Side chain swaps in a minibinder against an Aquitalea acetyltransferase

A histidine sits on a helix of the GCN5-related N-acetyltransferase from Aquitalea, one turn from an arginine and beside a small hydrophobic patch. Together with the protein's N-terminal strand, these residues form the target site for a minibinder of 74 residues. All structures and binding outcomes here come from computed predictions, and none is measured.

Target sequence: MTIIIRPANYQDVPALTALTEEMGYPSDSQALSERLTMLLGSPDLHQLWVAEIEGEVAGWLHAFWRPLLESPAAVEIGGLAVGLRWRRRGAGRALVHVAERWARTKGATTVTLRAAIHRDEAPDFYQHQGYQLSPGQKTFRKQLGDTH

Starting binder: SNMIIMNMGGGIVFVFFDSAEEMAEYLSKLFPGFTPEEIKAMFEEFVREAAEEDPDFDIEEIASELYEELKRRQ

Co-folded model of the target and the binder:
Amino acid sequence: MTIIIRPANYQDVPALTALTEEMGYPSDSQALSERLTMLLGSPDLHQLWVAEIEGEVAGWLHAFWRPLLESPAAVEIGGLAVGLRWRRRGAGRALVHVAERWARTKGATTVTLRAAIHRDEAPDFYQHQGYQLSPGQKTFRKQLGDTH
Amino acid sequence: SNMIIMNMGGGIVFVFFDSAEEMAEYLSKLFPGFTPEEIKAMFEEFVREAAEEDPDFDIEEIASELYEELKRRQ
């Protein structure tokens, strides 16, 4: 089976919307298109790839360059989705491979990601590709633009 | 991994295959002047030459060199 990995474009918006909704992130095509515009506008910092199988968009991956003051710069996988009917055909592995290749061109020595705790399959998927579970971290959030 | 890197005007595209046979079939459709058997034989020769020079050669680079060679002979 042949898997094509290529940069995402605006013609992908319907497929990207469907895949993103399928993974549990409700969005409409207009909102997704606006976010895509932001990512595509900064290709040195962000890369978004799609996987094509049999002429259909089967998945996507977003990776971004993450420089830090206190540690070496890394590339982070910001998101990965593979359509349910395309699972276990290698699309996810192919997308991750391309992200790792891009990370090498940036001079990064690591590729990192954060997987949602409720995703049972994600740890096995990444560990089979040589990723190691790192020590846990706490996430804090604050909404901006509070109304009094 | 069985991957080819193609520079296709609008960006770099990566194509993944399950086998050298699948790669040869795919490339024969892009380059009708070559049969899958001819393409596979060329790939095997490229691999042999690379292995003689550096036993730690990069198979993805060799597959991508095959693609570029087929373009030149087209």

In the starting model, the binder's second strand pairs with the target's N-terminal strand through backbone hydrogen bonds, while binder F14 and F16 reach toward the target helix bearing H97, V98 and R101. This binder is the first working design, and each variant is made from and compared with the working design of the moment.

The first variant swaps F to I at position 16, in the binder's second strand, and is predicted to leave binding about the same. The backbone hydrogen bond to target I3 persists. Isoleucine keeps the ring's contacts with target I5 and A94, gives up H97 and V98, and adds packing against I3. A smaller hydrophobic side chain seems to serve about as well, and F16 stays.

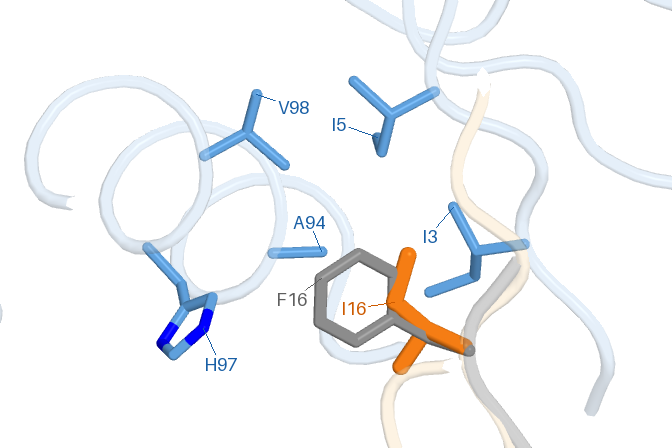
F to I at position 16, with the old side chain in gray, the new one in orange, and target I3, I5, A94, H97 and V98 in blue. Throughout, dashed lines are the polar contacts of just the one model drawn; the description keeps to bonds found in a majority of the models.

Combining M to T at position 3, F to V at position 14, F to L at position 17 and Y to Q at position 26 is predicted to weaken binding greatly. Beforehand, binder M3 rests on target H97, F14 on target I5, V98 and R101, and both F17 and Y26 on target T2. The variant cannot be placed reliably on the target. Losing so much aromatic surface is a plausible cause, but no single swap can be blamed, and none is kept.

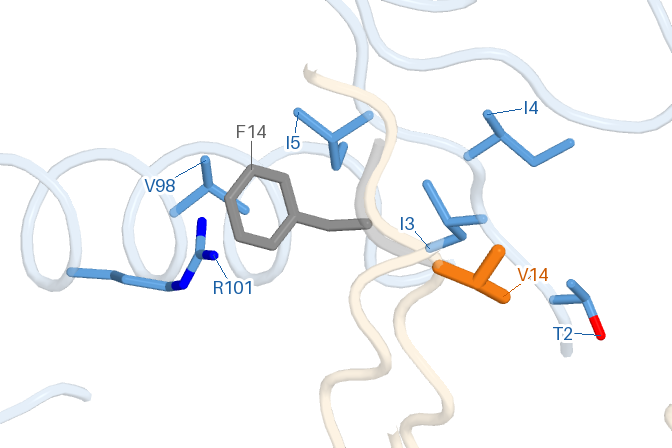
F to V at position 14, with target T2, I3, I4, I5, V98 and R101.

Swapping F to K at position 14 is predicted to strengthen binding. Lysine keeps the backbone hydrogen bond to target I5 and lies against target H97, V98 and R101. Meanwhile, binder I5 shifts from target R101 to H97, which binder M3 leaves. The hydrocarbon stem of lysine may stand in for the ring, but its positive charge is close to that of R101, so the contacts do not readily explain the gain. K14 enters the working design.

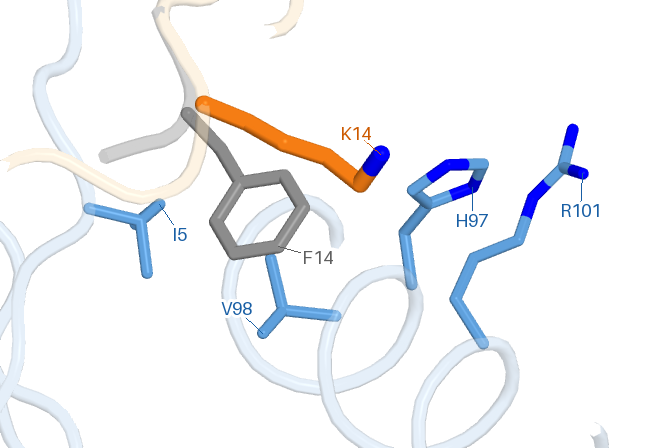
F to K at position 14, with target I5, H97, V98 and R101.

With K to R at position 14, the variant is expected to be about as strong a binder. Arginine retains the backbone bond to target I5, the packing on V98 and R101 and the nearby like charge, but loses the contact with target H97. These long, positive side chains appear roughly interchangeable, and lysine remains.

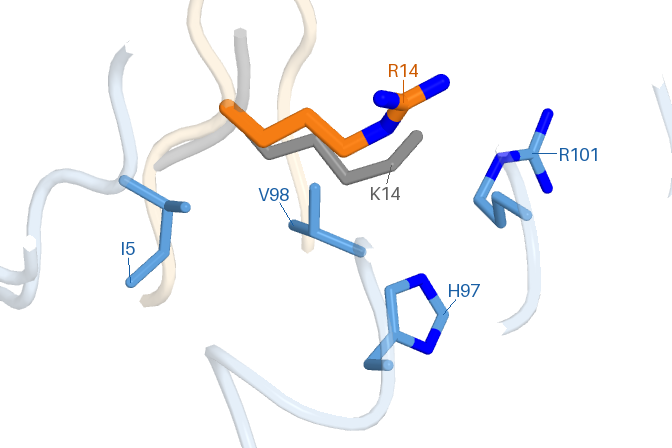
K to R at position 14, with target I5, H97, V98 and R101.

In the binder's first strand, I to P at position 5 is predicted to strengthen binding. Both residues lie against target H97, so no new partner accounts for the difference. Proline's compact ring may fit the histidine better, or its restricted backbone may steady this part of the binder. P5 is carried forward.

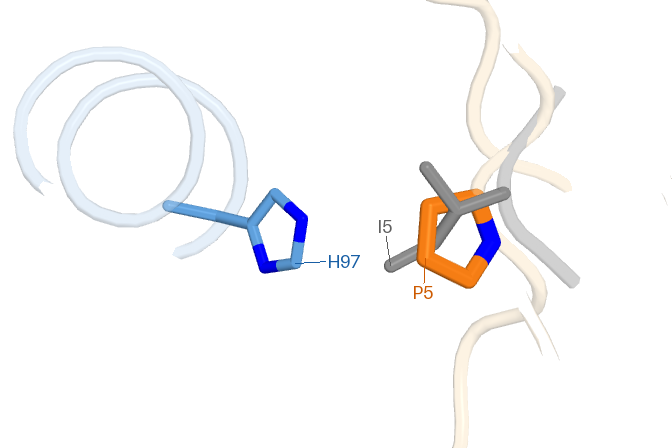
I to P at position 5, with target H97.

The variant with I to G at position 12, in the loop before the second strand, is expected to be a weaker binder. Isoleucine packs against target I4, whereas glycine only grazes target I5, R6 and P7. Neighbouring binder V13 also loses its backbone bond to target I5 and its packing on P7 and V98. In this sequence context, glycine seems to loosen the end of the paired strand. The working design keeps I12.

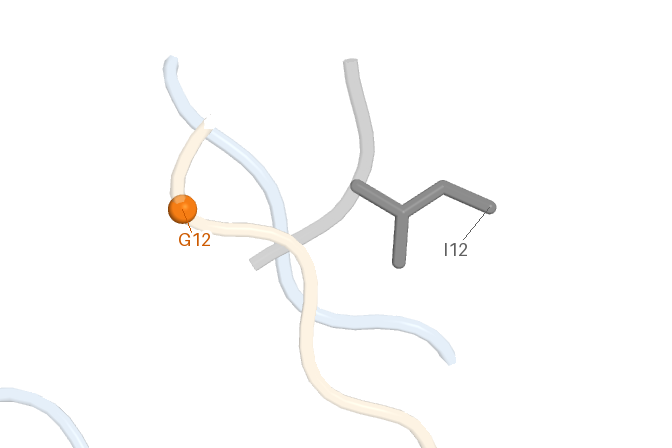
I to G at position 12, with the old binder laid onto the new pose and no target residue near enough to draw.

Swapping P to L at position 5 is predicted to weaken binding sharply. Where proline rests on target H97, leucine makes only glancing contact with H97 and R101. Farther away, binder I12 moves from target I4 to P7, and binder V13 loses its backbone bond to target I5 and its contact with P7. Since both leucine and isoleucine fare worse than proline, shape or backbone geometry probably matters more here than hydrophobic bulk. P5 stays.

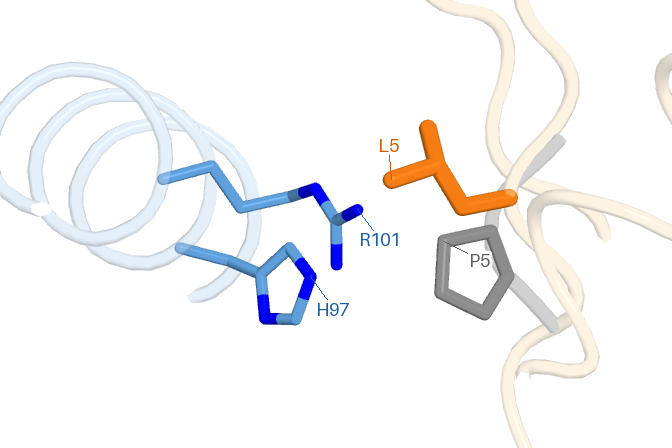
P to L at position 5, with target H97 and R101.

On the binder's third helix, E to W at position 60 gives what is expected to be a much weaker binder. Glutamate forms a hydrogen bond with target H97 and a salt bridge with target R101, while the tryptophan variant has no dependable bound arrangement. A bulky, neutral ring cannot supply that charge pairing and may also crowd the site. E60 is retained.

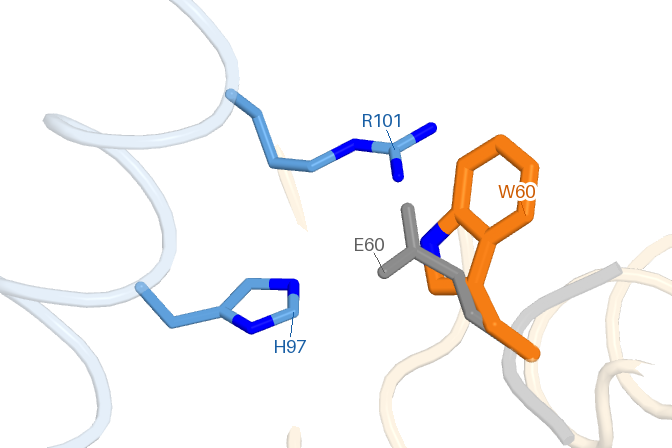
E to W at position 60, with target H97 and R101.

Another variant joins G to W at position 11, V to I at position 13, F to S at position 16 and E to L at position 22, and is predicted to weaken binding greatly. In the working design, binder G11 skims target R6 and P7, V13 pairs with target I5, F16 covers target I5, A94, H97 and V98, and E22 hydrogen bonds to target M1 and T2. The variant's placement is too uncertain to give new contacts. Serine would leave the hydrophobic patch uncovered, and leucine cannot make glutamate's side chain hydrogen bonds, but the effects cannot be separated. All these swaps are dropped.

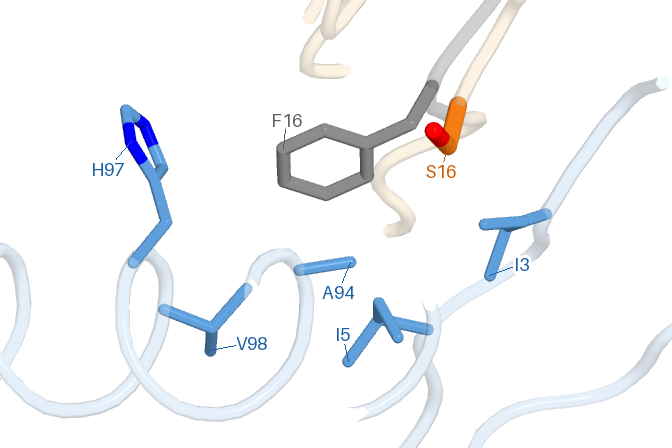
F to S at position 16, with the variant laid onto the earlier pose beside target I3, I5, A94, H97 and V98.

In the binder's first helix, Y to N at position 26 is predicted to weaken binding by a wide margin. Tyrosine leans on target T2, and with asparagine the model finds no trustworthy complex. The short side chain may fail to reach the target strand, and asparagine is also a poor helix former. Y26 remains.

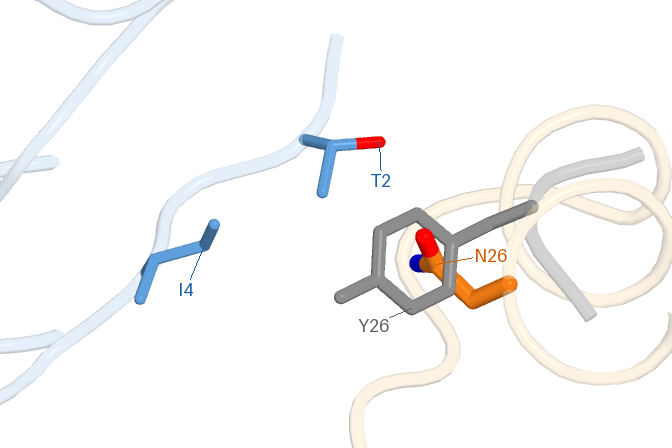
Y to N at position 26, with the variant laid onto the earlier pose beside target T2 and I4.

Together, I to G at position 12, V to P at position 13, K to V at position 14 and E to A at position 68 are predicted to leave binding essentially unchanged. G12 makes no lasting contact, but P13 takes over the packing on target I4 while giving up valine's backbone bond to target I5. V14 keeps its own bond to that residue and touches target V98, shedding both the H97 contact and the like charge beside R101. Binder position 68 has no steady target partner either way. Gains and losses may cancel, and the working design stands.

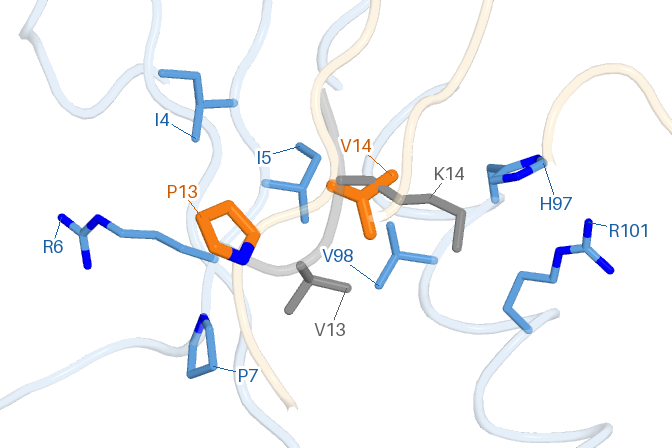
K to V at position 14 and V to P at position 13, with target I4 through P7, H97, V98 and R101.

The variant carrying I to G at position 12, K to F at position 14, V to A at position 15 and I to V at position 62 is expected to be a stronger binder. F14 keeps the backbone bond to target I5 and packs against V98 and R101 without lysine's charge. G12 and A15 give up their predecessors' packing on target I4, which binder Y26 now reaches. Binder V13 loses its hold on target I5, P7 and V98, while at the other end of the strand binder D18 gains a backbone bond with target M1. Neither residue at position 62 makes steady contact.

The strand's grip seems to shift toward the target's N terminus. No swap earns the credit alone, and the earlier single swaps favored I12 over glycine and K14 over phenylalanine, which suggests that these positions depend on their surroundings. All four swaps enter the working design.

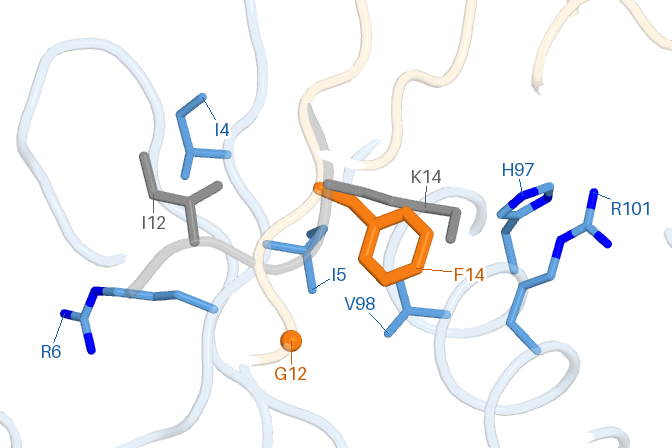
K to F at position 14 and I to G at position 12, with target I4, I5, R6, H97, V98 and R101.

At the binder's N terminus, S to K at position 1 is predicted to make little difference to binding. Serine only brushes target R93, whereas lysine hydrogen bonds to the backbone of target R89 and, through its own backbone, to R93. Such bonds at a mobile chain end may gain little over bonds to water. S1 stays.

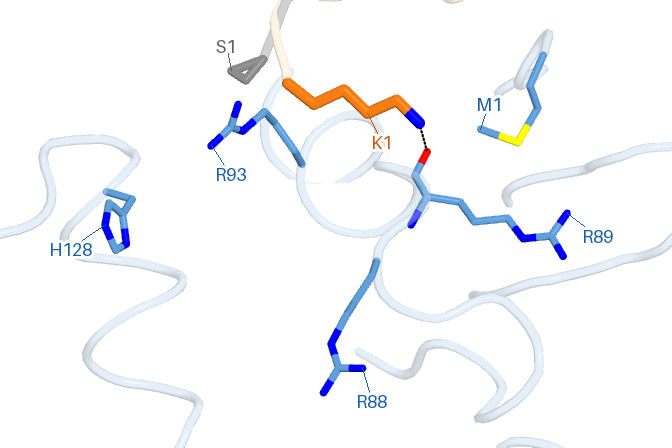
S to K at position 1, with target M1, R88, R89, R93 and H128.

Swapping V to P at position 13 is predicted to weaken binding. Both residues touch the target strand only lightly, around I4 to R6, but with proline the adjacent binder F14 loses its packing on target R101. Proline may bend the strand enough to move that ring, a cost that need not arise in the earlier variant pairing P13 with V14. The working design keeps V13.

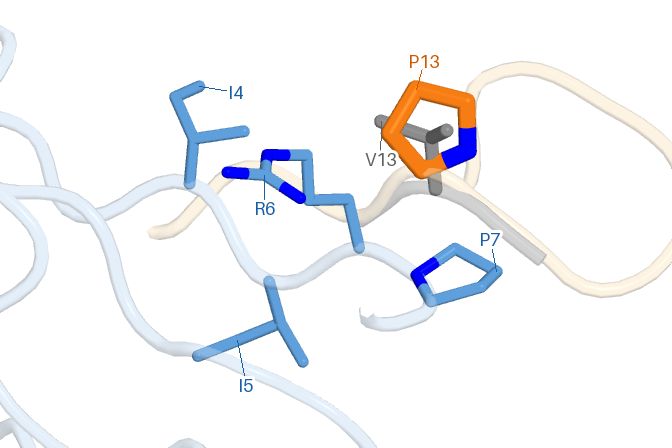
V to P at position 13, with target I4, I5, R6 and P7.

A variant with G to D at position 12, F to P at position 17, D to E at position 18 and E to V at position 60 is expected to be a far weaker binder. D12 gains packing on target P7, but P17 scarcely reaches target T2, and E18 loses the hydrogen bonds to target M1. V60 lacks glutamate's bonds to target H97 and R101, and the salt bridge from binder D58 to R101 disappears too. Disruption along both the target strand and the helix probably explains the result, though each swap's share is unknown. None is adopted.

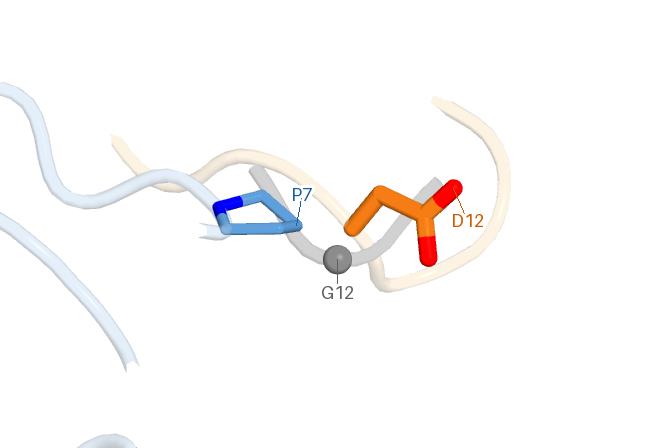
G to D at position 12, with target P7.

With Y to Q at position 26, binding is predicted to stay about level. Tyrosine's packing on target T2 and I4 gives way to a faint contact with T2, and binder E22 loses its bond to the backbone of target M1. The contacts do not explain why this costs so little. Glutamine is longer than asparagine and better suited to a helix, which may account for their different outcomes, although they are tried in different working designs. Y26 is kept.

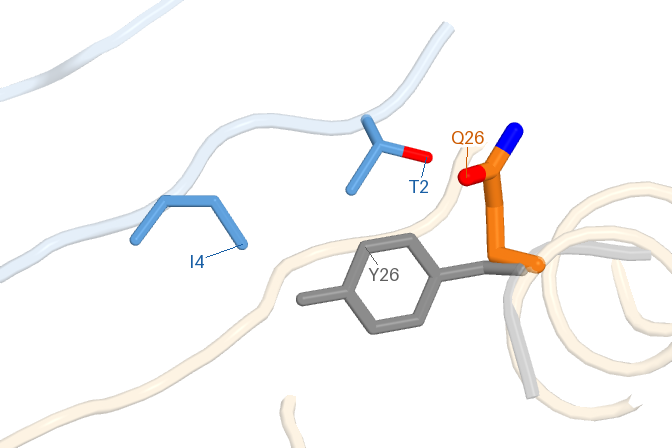
Y to Q at position 26, with target T2 and I4.

The best design overall differs from the start by I to P at position 5, I to G at position 12, V to A at position 15 and I to V at position 62, with position 14 back at phenylalanine. It is expected to be a much stronger binder than the start, and its interface is modelled with confidence.

Final binder: SNMIPMNMGGGGVFAFFDSAEEMAEYLSKLFPGFTPEEIKAMFEEFVREAAEEDPDFDIEEVASELYEELKRRQ

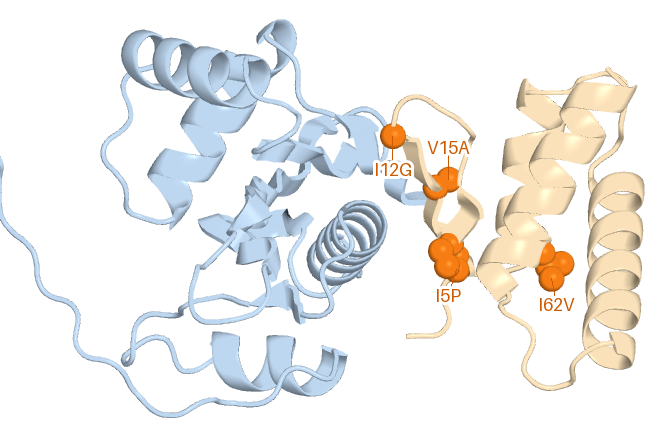
The whole final complex, with the target in pale blue, the binder in pale orange and the side chains that differ from the start as orange spheres.

Against this target, the predictions favor a binder strand that pairs with the N-terminal segment, with the backbones of binder positions 14, 16 and 18 bonded to target I5, I3 and M1. Position 16 suits a hydrophobic side chain, either phenylalanine or isoleucine, over target I5 and A94. Position 14 accepts several side chains that can lie against target V98, and is best chosen together with positions 12, 13 and 15. Beside the target helix, the predictions favor proline at binder position 5 against H97, and glutamate at position 60 linking H97 and R101, with binder D58 also pairing with that arginine. Near target M1 and T2, the best design places F17, D18 and E22, and position 26 accepts tyrosine or glutamine.

The predictions disfavor leucine at binder position 5, asparagine at 26, tryptophan at 60, proline at 13 beside F14, and glycine at 12 as a lone swap. They also disfavor combinations that strip aromatic packing or polar anchors from several parts of the interface at once.